Designing a nanobody against the copper chaperone PCu(A)C

The nanobody covered a surface made mostly of beta strands, where methionines and other nonpolar side chains lay among polar and charged ones. This surface belonged to the target, the copper chaperone PCu(A)C from unclassified Ignavibacteria. No binding measurements lie behind this account; every structure and effect was predicted.

Target sequence: MFYFLSILFFFFQTNGKISVENQWIRNAGKGMNTAFFAEVKNNSSKTDTLYKVASPLARLVQVHETFEENGMMGMREAGKLEIKHDETLQLKPRSFHVMLIGLKKDLKEGQIGEVTLFFKHAGAIKVKAKVKNMIR

Starting nanobody: QVQLVESGGGLVQPGGSLRLSCAASGRGFSNYSINWVRQPPGKGLEWVSGIIIILNISTYADSVEGRFTIIRDNDKKMVYLQMTSLKTEDTAVYYCARTDILGSEFVYEGQGTQVTVSS

A model of the two together, with the target as the first chain:
Amino acid sequence: MFYFLSILFFFFQTNGKISVENQWIRNAGKGMNTAFFAEVKNNSSKTDTLYKVASPLARLVQVHETFEENGMMGMREAGKLEIKHDETLQLKPRSFHVMLIGLKKDLKEGQIGEVTLFFKHAGAIKVKAKVKNMIR
Amino acid sequence: QVQLVESGGGLVQPGGSLRLSCAASGRGFSNYSINWVRQPPGKGLEWVSGIIIILNISTYADSVEGRFTIIRDNDKKMVYLQMTSLKTEDTAVYYCARTDILGSEFVYEGQGTQVTVSS
Repeated sequence: MFYFLSILFFFFQTNGKISVENQWIRNAGKGMNTAFFAEVKNNSSKTDTLYKVASPLARLVQVHETFEENGMMGMREAGKLEIKHDETLQLKPRSFHVMLIGLKKDLKEGQIGEVTLFFKHAGAIKVKAKVKNMIR
Repeated sequence: QVQLVESGGGLVQPGGSLRLSCAASGRGFSNYSINWVRQPPGKGLEWVSGIIIILNISTYADSVEGRFTIIRDNDKKMVYLQMTSLKTEDTAVYYCARTDILGSEFVYEGQGTQVTVSS
């Protein structure tokens, strides 16, 4: 009987968990483009995949990759992003980030914005992020 | 850095069409978002449309969606605003402005181009 309960406890502890930390959105005006940044950690025992992003803040929401080629900065829509066990995906200005394209309203410093991240195993994770000015 | 000059304004009747041009010079054209912003008589600046050059992704203000099309030409370093079904409320000075793709400020360098929609 006690052995049976211990087995159930181990199963729940080993299954997938995504945590999103240090999330923020850069301030910008209506019609402009901005981005959501965060650290996405896979605390689960198996690989998960970020395959979709959404937000009511913008007309189009996509994951983009910033890269450098021949001294010029480039950008492209990223595909699905795998996050291995204990791996942290960095969504940051010179790497992958969630683009908010064509803002529906002004986003002012101190306001709270909402972004939803969709994972293959963890499902949809709705995240609130503070709107910040860039490095000041 | 890129510099922008607008042209192609004029007088048109309601329901008419007009194509504005934004000519870019200098380096780094594809590093920018290029935007059309207008100033109606006696009013402030109003964002109209924007394009992320390297991605070819376009967005539009609600008041112009379905009527206006923003178009890039990378070879000529041009951005166009094709306007159709023009209304009297589209009367304004039109500016093209740049921002870094994740920038928070528009940069205006030209004098603008006048669009007048009147009978």

Residues are numbered sequentially along each chain, without an antibody scheme, and all mutations were in the binder. In the starting design, the first lead, binder I52 and I57 rested against target I101, while binder D62 and E65 formed salt bridges with target R59.

The first candidate changed L to Y at position 55, in the second binding loop, and came out far behind in the prediction. Leucine had lain against target M75 and R76; with tyrosine, the binder could not be placed reliably. The larger, rigid ring may not have fitted there.

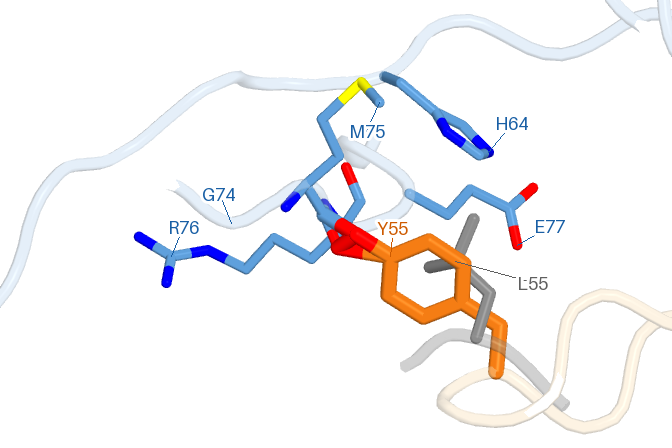
L to Y at position 55 near target M75 and R76, with the old side chain gray, the new one orange and target residues blue. Each close-up shows one of several predicted models, with close polar atoms joined by dashes; the discussion ignores those that don't recur across predictions.

Pairing S to M at position 33 with E to D at position 105 was inferior by the score. In the first loop, serine had grazed target N33, whereas methionine pressed against target N33, M75 and M99. In the third, the shorter aspartate lost glutamate's faint contact with target M32. The added packing did not explain the result, and neither mutation could be blamed alone.

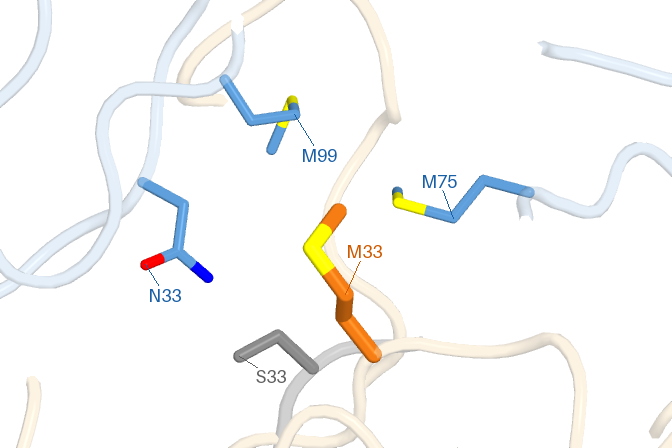
S to M at position 33, with target N33, M75 and M99.

Changing I to L at position 54 was predicted to be harmless. Isoleucine had skimmed target M73, G74 and M75, and its isomer settled more closely on the latter two. Closer contact brought no clear benefit, so the starting design remained the current lead.

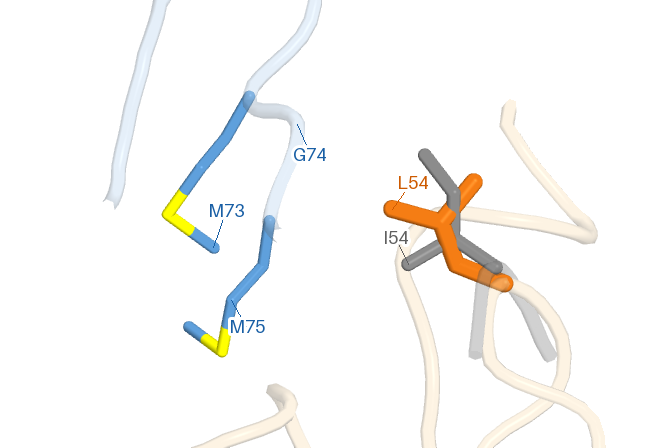
I to L at position 54, beside target M73, G74 and M75.

The mutation of I to S at position 101, in the third loop, was predicted to be harmful. Isoleucine had leaned on target M75, which the small, polar serine hardly reached. The methionine probably needed a larger nonpolar partner.

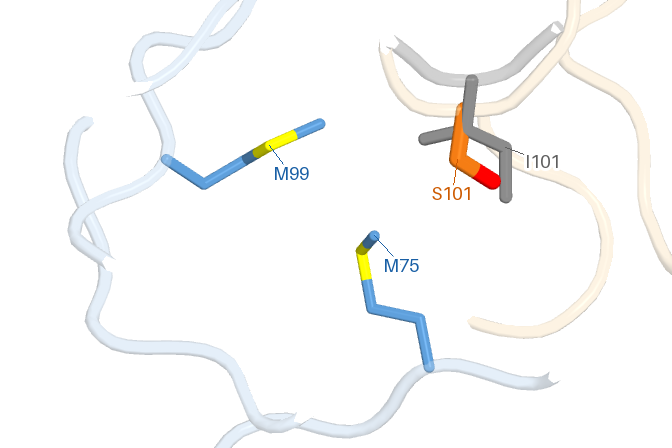
I to S at position 101, with target M75 and M99.

With N to F at position 31, the next candidate came out ahead in the prediction and became the current lead. Asparagine had only brushed target M72 and M73. Phenylalanine lay against target E69, M72 and G74, and neighbouring binder Y32 gained contact with target M72. A broad nonpolar ring apparently suited this methionine-rich stretch.

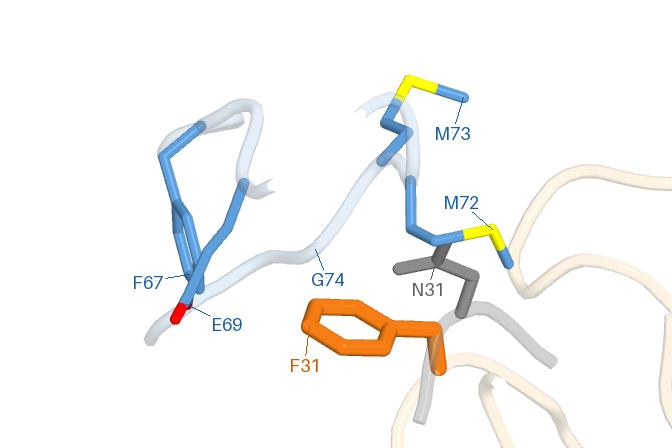
N to F at position 31, among target F67, E69, M72, M73 and G74.

Combining G to F at position 28 with L to Q at position 102 was inferior by the score. Glycine had scarcely met target M72, while the new ring reached both it and target N70. Glutamine kept the backbone hydrogen bond to target R26 and bonded to target H97, but gave up leucine's packing against target T34, M75 and M99. That loss may have outweighed the gains, although neither mutation was tested alone.

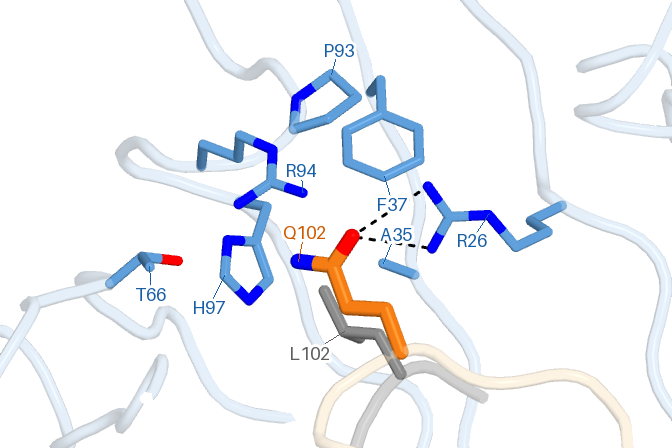
L to Q at position 102, with target residues including R26, A35 and H97.

A candidate carrying G to D at position 28 and F to D at position 31 fell far behind in the prediction. Neither aspartate held on to the target, and the ring's contacts vanished, as did that between binder Y32 and target M72. Negative charge was plausibly unwelcome near the target's methionines and acidic E69.

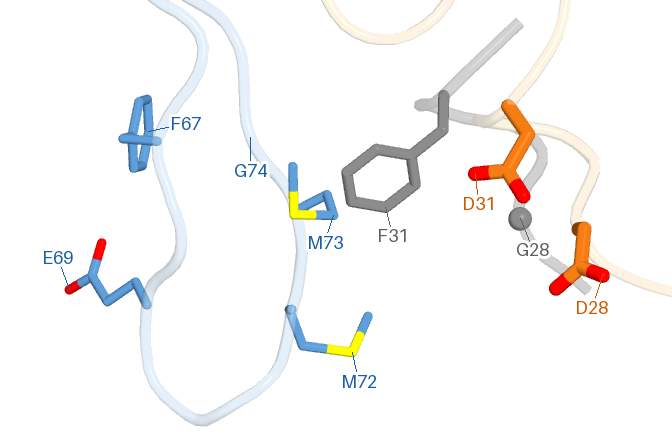
G to D at position 28 and F to D at position 31, with target E69, M72 and G74.

Together, F to Y at position 31 and L to Y at position 55 were predicted to be very harmful. No dependable arrangement emerged to replace their contacts with target E69, M72, G74 and M75. Tyrosine at position 55 had done the same by itself, so this said little about tyrosine at position 31.

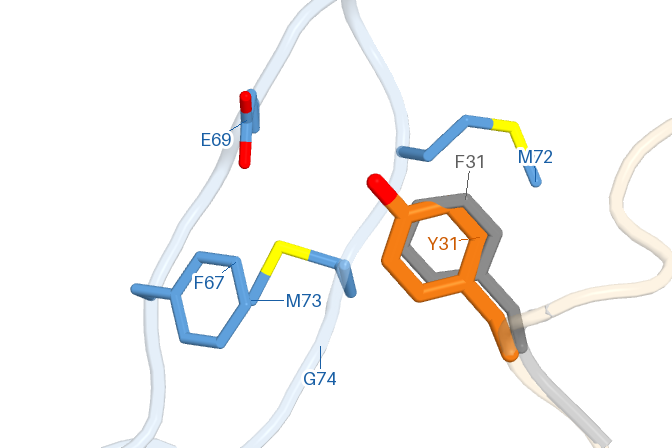
F to Y at position 31, near target E69, M72 and G74.

Changing F to R at position 106, in the third loop, left the score about level and was not kept. Arginine gave up phenylalanine's contact with target M32, and binder L102 lost its backbone hydrogen bond to target R26. The contacts did not explain why this cost so little.

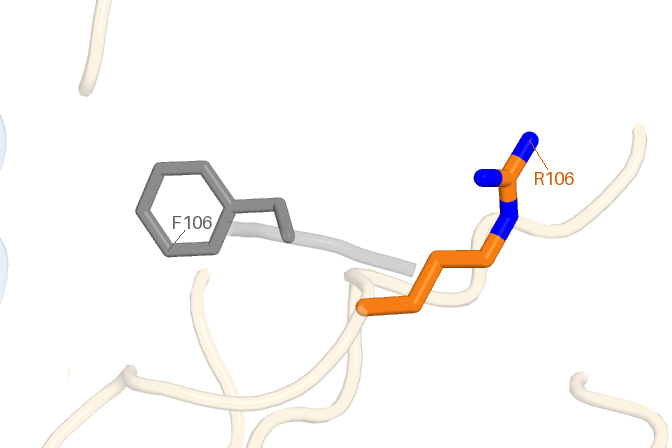
F to R at position 106, with the old binder laid onto the new pose and no target residue close enough to draw.

The candidate with G to E at position 103 came out behind in the prediction. Like glycine, glutamate made only glancing contact with target R26 and N33, but adjacent binder L102 no longer rested on target M99. The long, charged side chain may have been awkward in this loop.

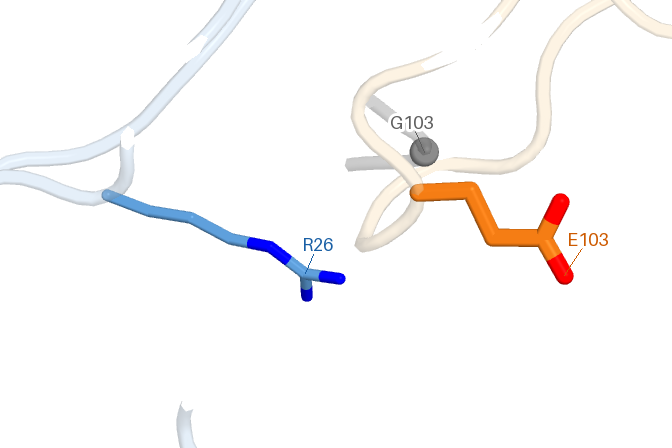
G to E at position 103, with target R26.

Next came I to L at position 52 with I to T at position 57, a pair far inferior by the score. The first isoleucine had touched target N33 and I101, the second target L60 and I101; afterwards the binder's placement was uncertain. Altered branching, added polarity or both may have spoiled this nonpolar cluster.

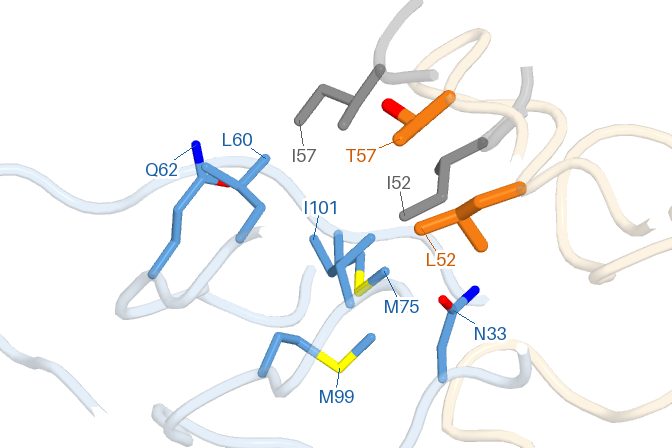
I to L at position 52 and I to T at position 57, with target N33, L60 and I101.

The mutation of N to R at position 35, just past the first loop, was predicted to be harmless. Asparagine had grazed target G31, whereas the longer arginine lay along target M32. The added contact gave no clear advantage, and asparagine stayed.

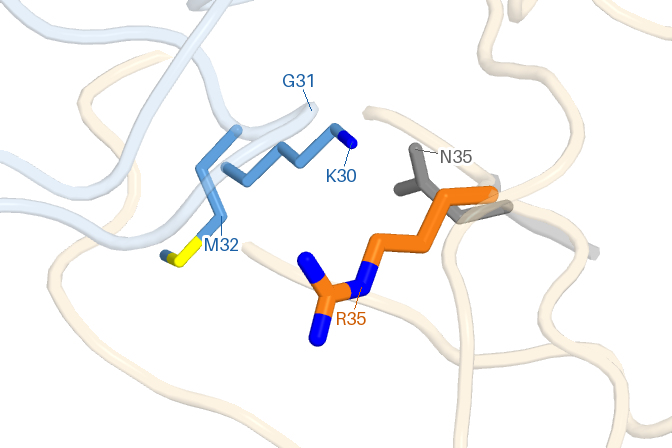
N to R at position 35, beside target K30, G31 and M32.

Changing R to F at position 27 put the candidate behind in the prediction. Arginine had lightly touched target N70, and phenylalanine found no lasting partner. Binder F31 also lost target E69, and binder Y32 lost target M72, suggesting that the first loop had shifted.

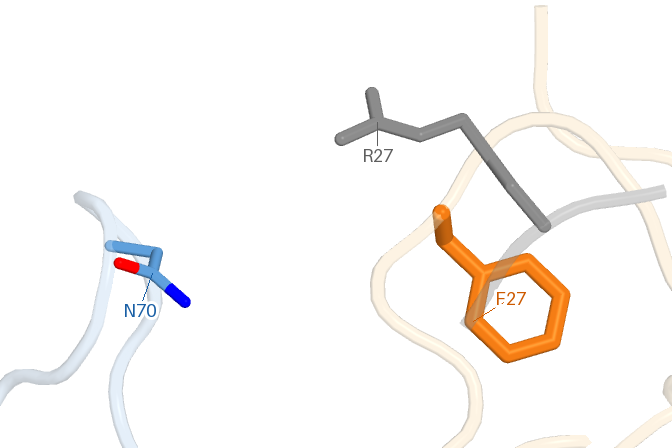
R to F at position 27, with target N70.

On its own, F to D at position 31 was predicted to be harmful. The short, charged aspartate kept none of the ring's contacts with target E69, M72 and G74. The setback was smaller than when position 28 also carried aspartate, implying that the latter had added its own cost.

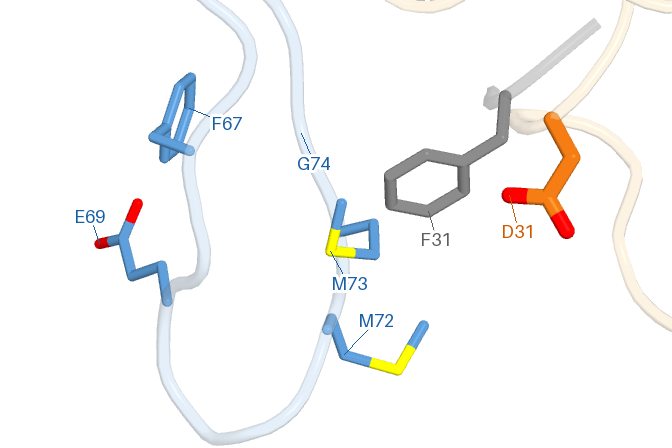
F to D at position 31, near target E69, M72 and G74.

The combination of T to V at position 59 and F to L at position 106 was superior by the score, and both joined F31 in the current lead. Valine, just after the second loop, kept threonine's contacts with target R59 and G102, though not with target I101. Leucine met target M32 as phenylalanine had. Trading a hydroxyl for a methyl may have eased burial, or the smaller leucine may have fitted better; the contacts did not settle it.

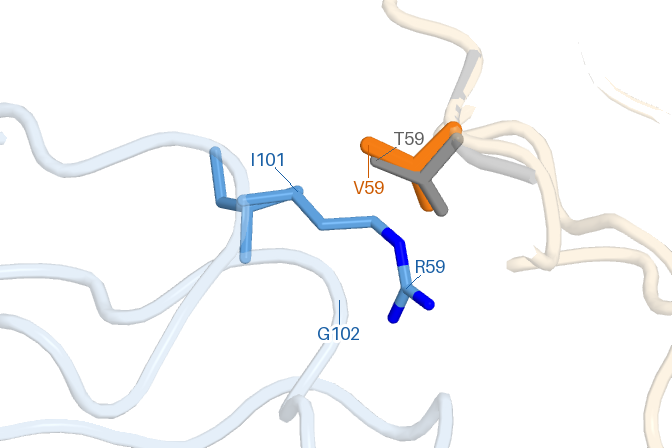
T to V at position 59, with target R59, I101 and G102.

With G to S at position 103, the prediction was essentially unchanged, and glycine was retained. Its faint contacts with target R26 and N33 disappeared in the candidate, and binder L102 parted from target M99. Glutamate had caused that same separation, so its penalty probably owed more to size or charge.

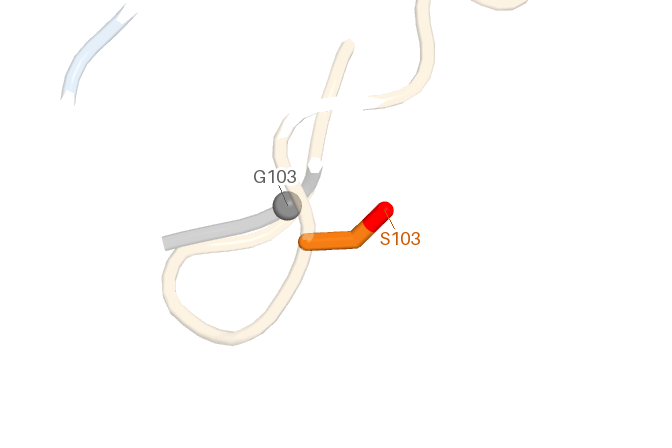
G to S at position 103, with no target residue close enough to draw.

The mutation of F to I at position 31 was inferior by the score. In the current lead the ring spanned target E69, M72, M73 and G74, but isoleucine reached only M73, and binder Y32 lost target M72. Being nonpolar seemed insufficient without the ring's breadth.

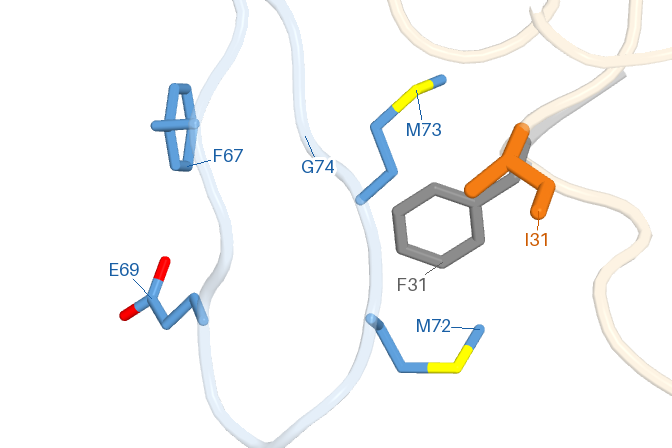
F to I at position 31, among target E69, M72, M73 and G74.

Changing S to Y at position 33 was predicted to be helpful and was kept. Where serine had hardly reached target N33, tyrosine lay against target M32 and N33 and hydrogen-bonded to the backbone of target G31. Target N33 also gained a backbone hydrogen bond from binder I101 and contact with binder L102, while losing binder I52; binder L55 left target M75. Unlike the methionine tried earlier, tyrosine offered both a ring and a hydroxyl, which may have suited this partly polar site.

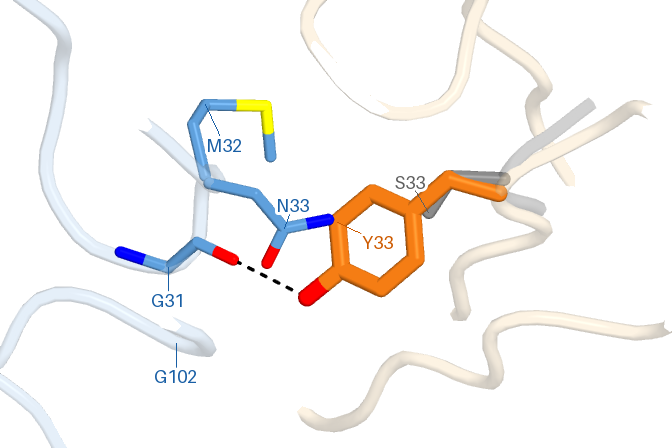
S to Y at position 33, with target G31, M32, N33 and G102.

That candidate was the best overall, far ahead of the start in the prediction and with a confidently modelled interface. It carried N to F at position 31, S to Y at position 33, T to V at position 59 and F to L at position 106.

Final nanobody: QVQLVESGGGLVQPGGSLRLSCAASGRGFSFYYINWVRQPPGKGLEWVSGIIIILNISVYADSVEGRFTIIRDNDKKMVYLQMTSLKTEDTAVYYCARTDILGSELVYEGQGTQVTVSS

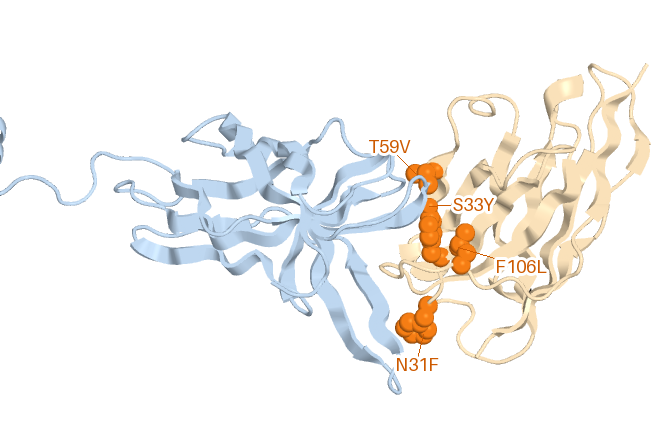
The final complex, with the target pale blue, the binder pale orange and side chains that differ from the start as orange spheres.

For this target, the predictions favored a broad ring at binder position 31, against target F67, E69 and M72 to G74, and tyrosine at position 33, against target G31 to N33. They favored keeping binder I101 and L102 nonpolar beside target M75 and M99, and binder I52 and I57 beside target L60 and I101, although only position 101 was tested alone. Binder V59 and L106 were favored as a pair. Binder Y60 and D62, never varied, supplied a backbone hydrogen bond and a salt bridge to target R59.

The predictions disfavored tyrosine at binder position 55, aspartate or isoleucine at 31, phenylalanine at 27, serine at 101 and glutamate at 103. Extra contact alone was not enough: they favored well-shaped nonpolar side chains over the target's methionines, with polar groups placed where they had a partner and displaced no important packing.